A binder for this site on an HTH gntR-type domain-containing protein has to suit a chemically mixed, mostly helical surface. Nonpolar target side chains sit among arginines and acidic residues, so covering the former means coming close to charges that need either a partner or water. All structures and binding outcomes here come from prediction, and none is a laboratory measurement.

Target sequence: MTGLLAAVETSHPTRSSHAHVVGTLGRQIVDGTFPPGSILPGDKDLGETFGVSRTVLREAMKTLAAKRLIEAKTRVGTRVLERERWNLLDQDVLRWRVEAGLDGRFIEDLATMRLAFEPEAAALACRRAAAADIARLEAIVAELGNPAHDRTSIARVDLKFHLAVADISQNPFMRATSGLIETALAIVLRLSSPAEDAEMIRECADNHRLIVEAIASGDEERARATMRAVIELGATRTQAALGDGAPEG

Starting binder, a 69-residue minibinder: ISYLDFFELRYGSEAVKDYKKFIKKHPLRTFEDMLKASEEFRSEHPHLDEDFVFELFDQEYDKEQKERQ

This is the structural model for those sequences.
Amino acid sequence: MTGLLAAVETSHPTRSSHAHVVGTLGRQIVDGTFPPGSILPGDKDLGETFGVSRTVLREAMKTLAAKRLIEAKTRVGTRVLERERWNLLDQDVLRWRVEAGLDGRFIEDLATMRLAFEPEAAALACRRAAAADIARLEAIVAELGNPAHDRTSIARVDLKFHLAVADISQNPFMRATSGLIETALAIVLRLSSPAEDAEMIRECADNHRLIVEAIASGDEERARATMRAVIELGATRTQAALGDGAPEG
Amino acid sequence: ISYLDFFELRYGSEAVKDYKKFIKKHPLRTFEDMLKASEEFRSEHPHLDEDFVFELFDQEYDKEQKERQ
């Protein structure tokens, strides 16, 4: 009896085992442990490494393929795709990419994407915000100006503001891209927070207040311009904090 | 930038503090240890997303395995 129960007790739950294989291989692909163009270990070897059934492994591999990290190649095996193929809008891939390392180009590209849609979300908010929405944004700005913020608390309130503007725009595509906003603010939290300087905290709140004022007045071009200015300032500060990261480092 | 930075952004400094205290008390020697720790931490913090907590603990487990090698 003991041996049968022990065998059952050593089995990994299927859902947890799937998530573990996906996460471990996904991180290893994105961080370059398995570089683009390389062939992954065979299914038998991977199954033994992770202690998972062939079924669990195949489902994990389907998940990684759906993220566009891998593809099966007849008579070759499973190949890691080139970085240009990876689905950076998949939230797991995006986070793994940031964890693998930042450079000035990544920060610039992320900001360029934010500039393509967040100013437009602010402009849409001009037309679609109810009075309660304006009050909500005003409350967030008031919270943003708290001189007692640390780097974590100010970044969380800043994120809350940008997500609220996207939500108030009532454009579901703005919500669908919230992962890009979250990623940008995680980088700011780590690298370029204004929290150490009460004057910088006040400036941050004042710059966001200009966005709320534009939205409340229905001035779409001013809403675009003030939102753009906030995003550009954040990107510039993050670039400076990265210190060009010794490009060949 | 680590997964913990995303966790901190989403859930705040107190959640990070709780996580760090918890992990010190719960060595993740085996995959089963990780699963049990993840479940216990979630039960103590029911507002945290299950998948987010799993990934956080899974990454810590992988780190501890590398340190043992």

Each round makes replacements in the best binder so far, the working design, and is compared with it.

Round 1 is Y3->E + L9->Y + F54->Q. According to the prediction, the binder becomes far worse at holding the target, and the starting design stays. Binder Y3 lies against target R95 and E99, L9 sits among target A155, L159, L185, A186 and L189, and F54 covers target S16, A19 and H20. The variant has no reliable placement, so its contacts are unknown. Crowding at position 9 and lost aromatic surface at 3 and 54 are plausible causes.

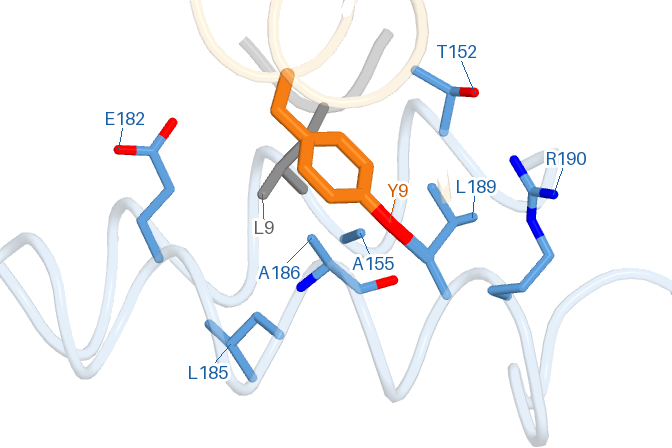
L9->Y near target A155, L185, A186 and L189, with the old side chain gray, the new one orange and target residues blue. In every panel, a dashed line is a polar contact in that particular model; the discussion ignores those that don't recur across predictions.

Round 2 is L9->I + R10->L + D62->M. In a word, the predicted effect is neutral, and nothing is carried forward. Binder I9 keeps much of leucine's pocket but loses target L159 and L189. L10 trades a salt bridge to target E182 for packing and removes a positive charge near target R95. M62 gives up polar bonds to target T24 and R27 and rests on target H20. Gains and losses may cancel.

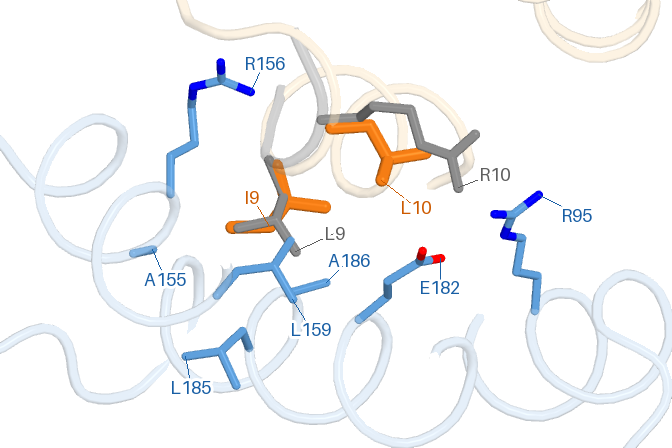
L9->I and R10->L near target R95, R156, E182 and L185.

Round 3 is L35->V + Q59->L. In the model, the pair appears to boost binding, and it becomes the working design. The smaller V35, in binder helix 3, keeps target S16 and leaves target P13. L59, in helix 4, loses glutamine's hydrogen bond to target E99 but still lies against target R27. Leucine may suit that arginine's hydrocarbon stem, though the contacts, which also thin out nearby, do not explain the gain.

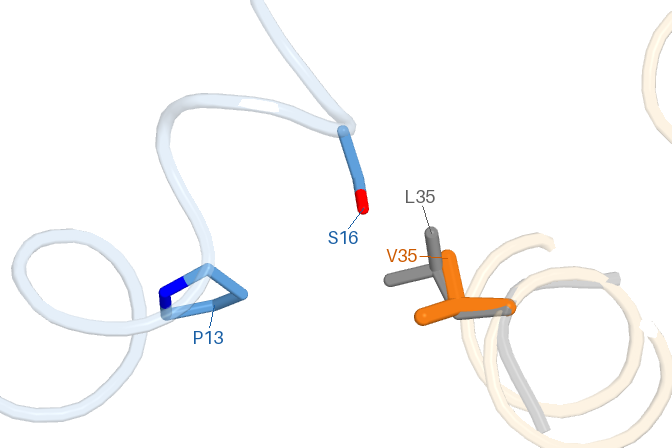
L35->V beside target P13 and S16.

Round 4 is I1->E + S2->E. The prediction has the binder holding the target far less well, and both are dropped. Binder I1 nestles against target V98, L102, I187 and R190, while S2 grazes target E99. No dependable complex emerges, perhaps because one carboxylate faces a greasy patch and the other a like charge.

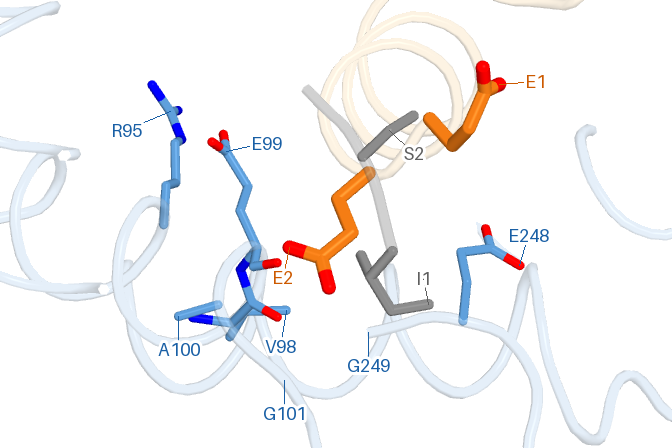
I1->E and S2->E, overlaid on the earlier design's pose, near target R95, V98 and E99.

Round 5 is D51->W + E55->R. The one-word forecast is worse, so the working design stands. Binder D51 and E55 form salt bridges with target R15 and R27, respectively. W51 finds target A19 and a hydrogen bond to target D92, while R55 only brushes R27. The new contacts apparently fail to repay the lost charge pairs.

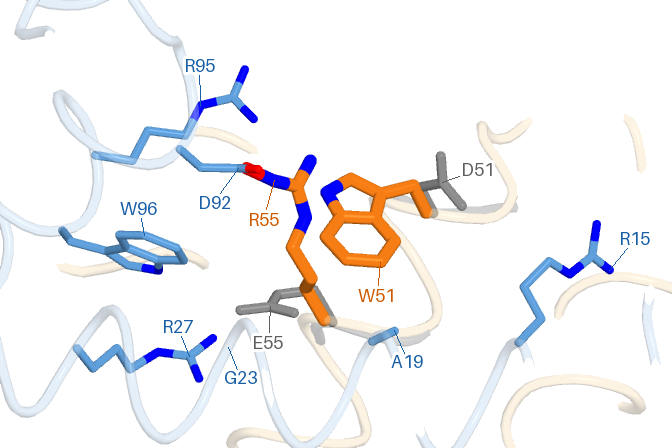
E55->R and D51->W near target R15, A19, R27 and D92.

Round 6 is I1->V + Y61->W. Computed binding appears to improve, and both join the working design. Binder V1 no longer reaches target L102 but keeps V98, I187 and R190. W61 lies against target H20, where the tyrosine has no stable contact. The larger ring is a reasonable source of the gain, although neither replacement is tested alone.

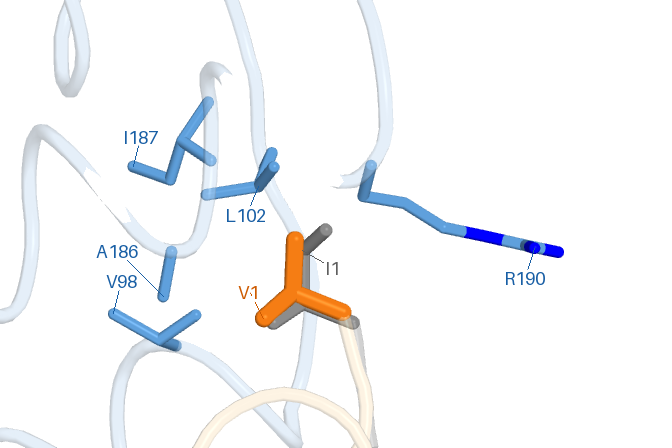
I1->V near target V98, L102, I187 and R190.

Round 7 is Y11->F + F54->Q + E55->K. According to the prediction, the binder grips the target less well, and the set is discarded. Binder position 11 skims target R156 either way. Q54 hydrogen-bonds to the backbone of target R15 but abandons A19 and H20, and K55 pairs with target D92 instead of R27. These polar bonds seem a poor exchange for the phenyl ring and the original salt bridge.

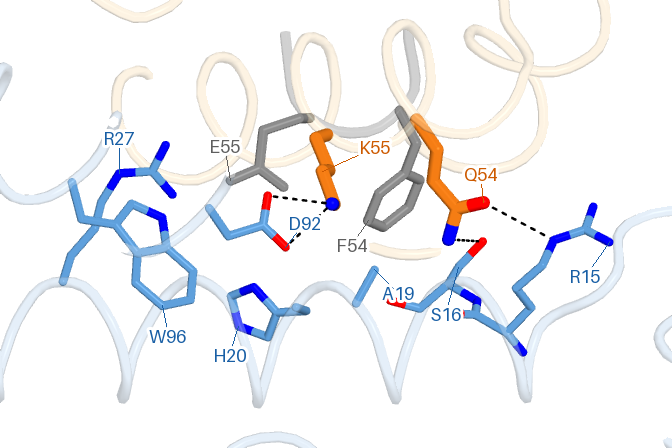
F54->Q and E55->K near target R15, S16, A19, R27 and D92.

Round 8 is Y3->L + F54->P. Summed up briefly, the predicted result is far worse, and neither is kept. Binder L3 still meets target R95, but without a flat ring. P54 touches target R15 in place of S16, A19 and H20. Proline also lacks a backbone NH and may disturb helix 4.

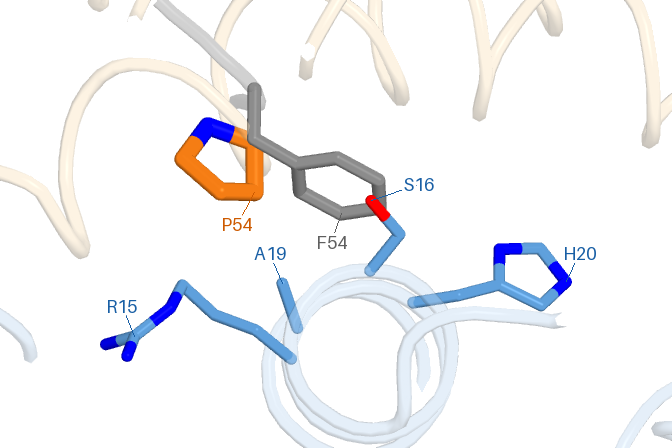
F54->P near target R15, S16, A19 and H20.

Round 9 is H26->N + E60->Q. In the model, this appears to be neutral for binding, and the working design is unchanged. Neither binder position, one in a loop and one in helix 4, touches the target consistently before or after, which fits the result.

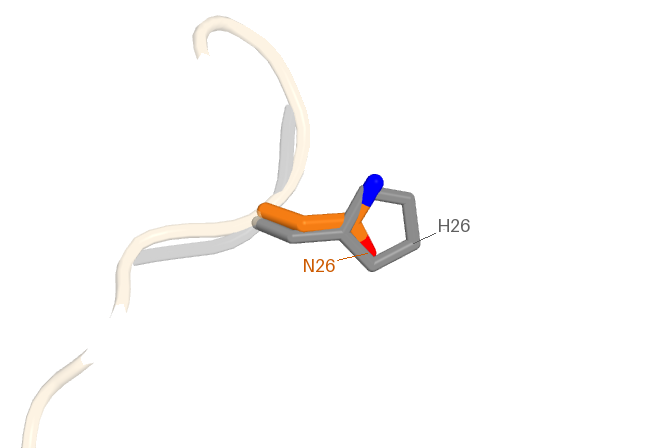
H26->N, with no target residue close enough to draw.

Round 10 is Y3->D + R10->N + V35->L. The binder is predicted to be far worse at holding the target, so these are set aside. Binder D3 loses the packing on target R95 and brings a negative charge near target E99, despite bonding to its backbone. N10 reduces the salt bridge with target E182 to a hydrogen bond, and L35 hardly reaches target S16. Position 3 is a likely culprit, since round 2 loses the same salt bridge without a net penalty.

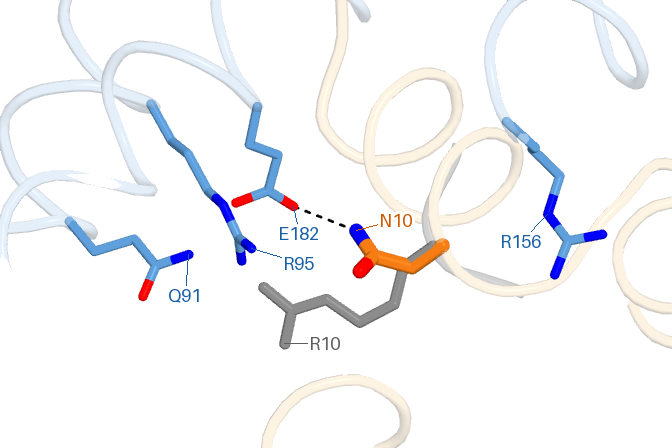
R10->N near target Q91, R95, R156 and E182.

Round 11 is F31->Y + F54->W + D58->I. The short verdict on predicted binding is far worse, and all are rejected. Binder Y31 replaces packing on target S16, S17 and H20 with hydrogen bonds to the serines. W54 holds S16 but loses A19 and H20. I58 packs on both of those but cannot make aspartate's hydrogen bond to H20. This target helix may need a close fit that larger rings upset.

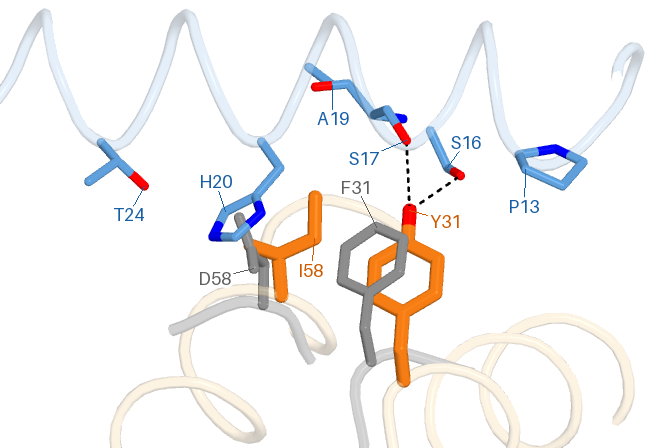
F31->Y and D58->I near target S16, S17, A19 and H20.

Round 12 is E39->R + L59->F. Modelled binding appears to suffer, and the working design stays. Binder position 39 only skirts the target around H12, with either charge. F59 grazes target R27 where leucine packs against it, and binder E55 loses its packing there too. A rigid ring may fit this spot less well.

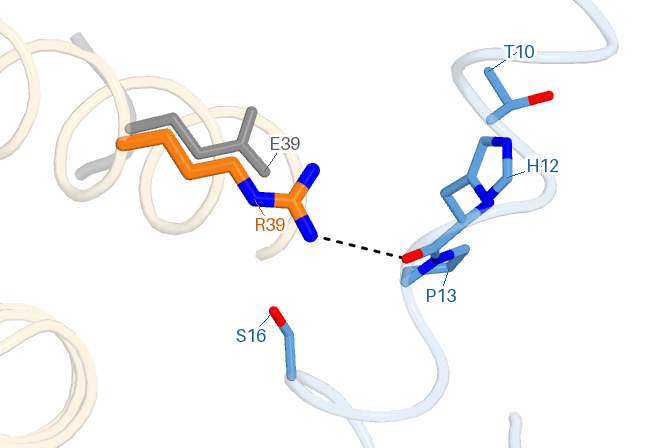
E39->R near target H12, P13 and S16.

Round 13 is Y3->N + R10->N + L59->W. According to the prediction, the binder's hold weakens, and none is retained. Binder N3 scarcely reaches target R95, N10 again keeps only a hydrogen bond to target E182, and W59 preserves packing on target R27. A new salt bridge between binder E55 and target R95 apparently cannot offset the losses, which again include the ring at position 3.

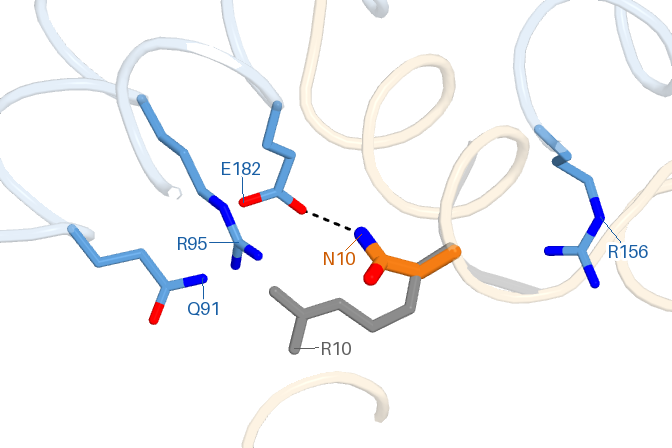
R10->N near target Q91, R95, R156 and E182.

Round 14 is Y3->F + Y11->H + R42->K. In a word, the prediction is better, and this becomes the working design. Binder F3 keeps a ring against target R95 while shedding the hydroxyl and the contact with target E99. H11 remains marginal to target R156, and position 42 stays clear of the target. An aromatic face suits arginine, but the contacts do not show which replacement brings the gain.

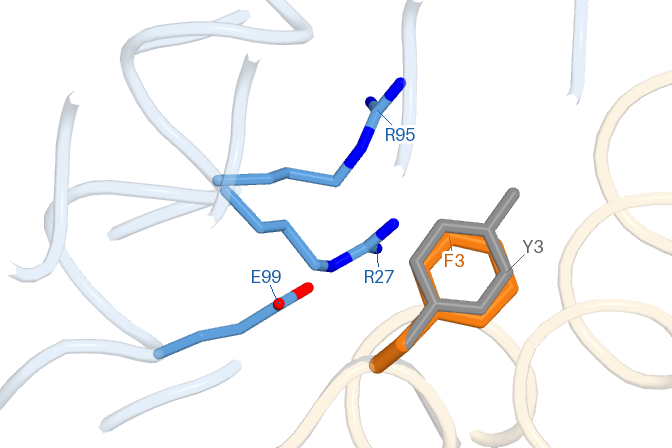
Y3->F near target R27, R95 and E99.

Round 15 is L9->R + E50->M. In the model, the pair appears to compromise binding severely, and it is dropped. The variant cannot be placed with confidence. Arginine would put a charge into the largely nonpolar pocket around binder L9, and methionine cannot keep binder E50's salt bridge with target R15.

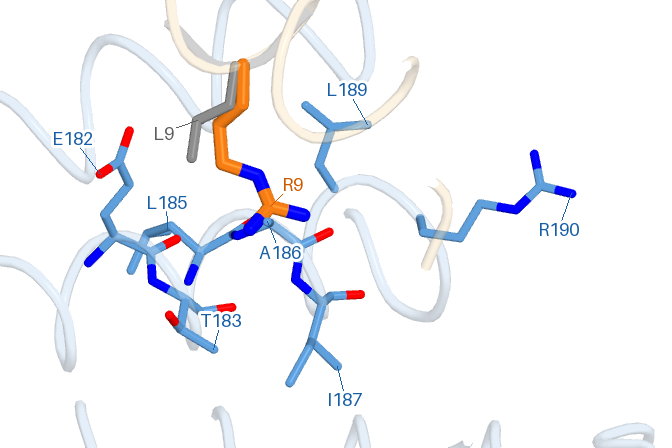
L9->R, overlaid on the earlier design's pose, near target L185, A186 and L189.

Round 16 is E50->R + D58->E. The prediction makes the binder worse at holding the target, so neither is adopted. Binder R50 turns the salt bridge with target R15 into a meeting of like charges, while E58 keeps aspartate's hydrogen bond and packing with target H20. The charge reversal is the likelier cause.

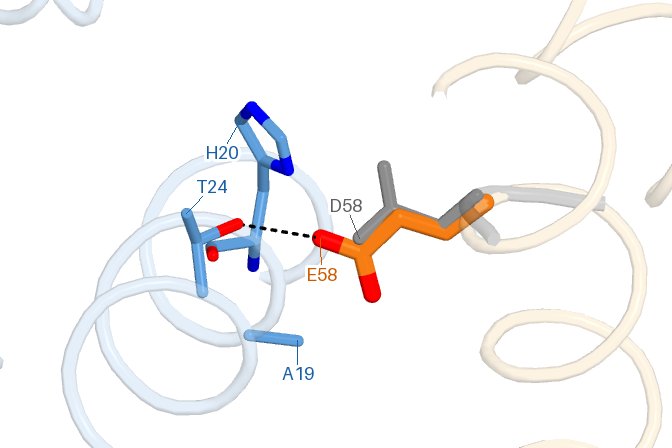
D58->E near target A19, H20 and T24.

The best design overall is the one from round 14, carrying I1->V + Y3->F + Y11->H + L35->V + R42->K + Q59->L + Y61->W. It is predicted to bind far better than the start, with a confidently modelled interface.

Final binder: VSFLDFFELRHGSEAVKDYKKFIKKHPLRTFEDMVKASEEFKSEHPHLDEDFVFELFDLEWDKEQKERQ

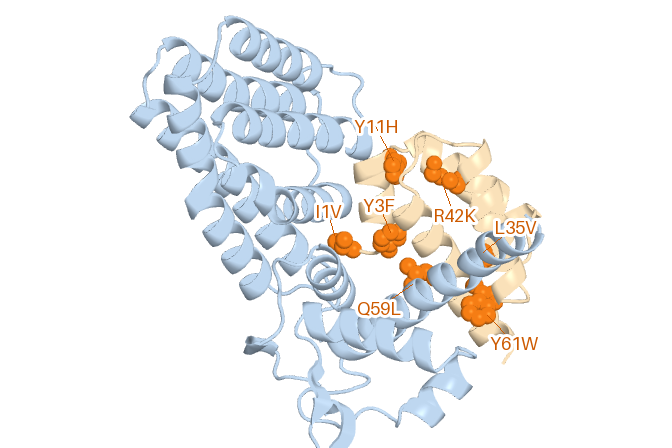
The final complex, with the target pale blue, the binder pale orange and side chains that differ from the start as orange spheres.

Because replacements come in groups, single-position preferences are inferences. At the binder's N-terminal end, the predictions favor a branched nonpolar residue at 1 against target V98 and I187, an aromatic ring at 3 against target R95, and a leucine-sized aliphatic at 9 among target A155, L159, L185 and L189. Binder F6, never replaced, spans target R95, V98, T183 and A186.

Along target S16 to H20, they favor phenylalanines at binder 31 and 54, valine at 35, a hydrogen-bonding aspartate at 58 and tryptophan at 61. Target R15 and R27 appear to want acidic partners at binder 50 and 55, with leucine at 59 alongside R27.

The predictions argue against charge at binder 1 or 9, a ring at 9 or 59, loss of the ring at 3, polar, larger or proline replacements at 54, and positive charges facing target R15 or R27.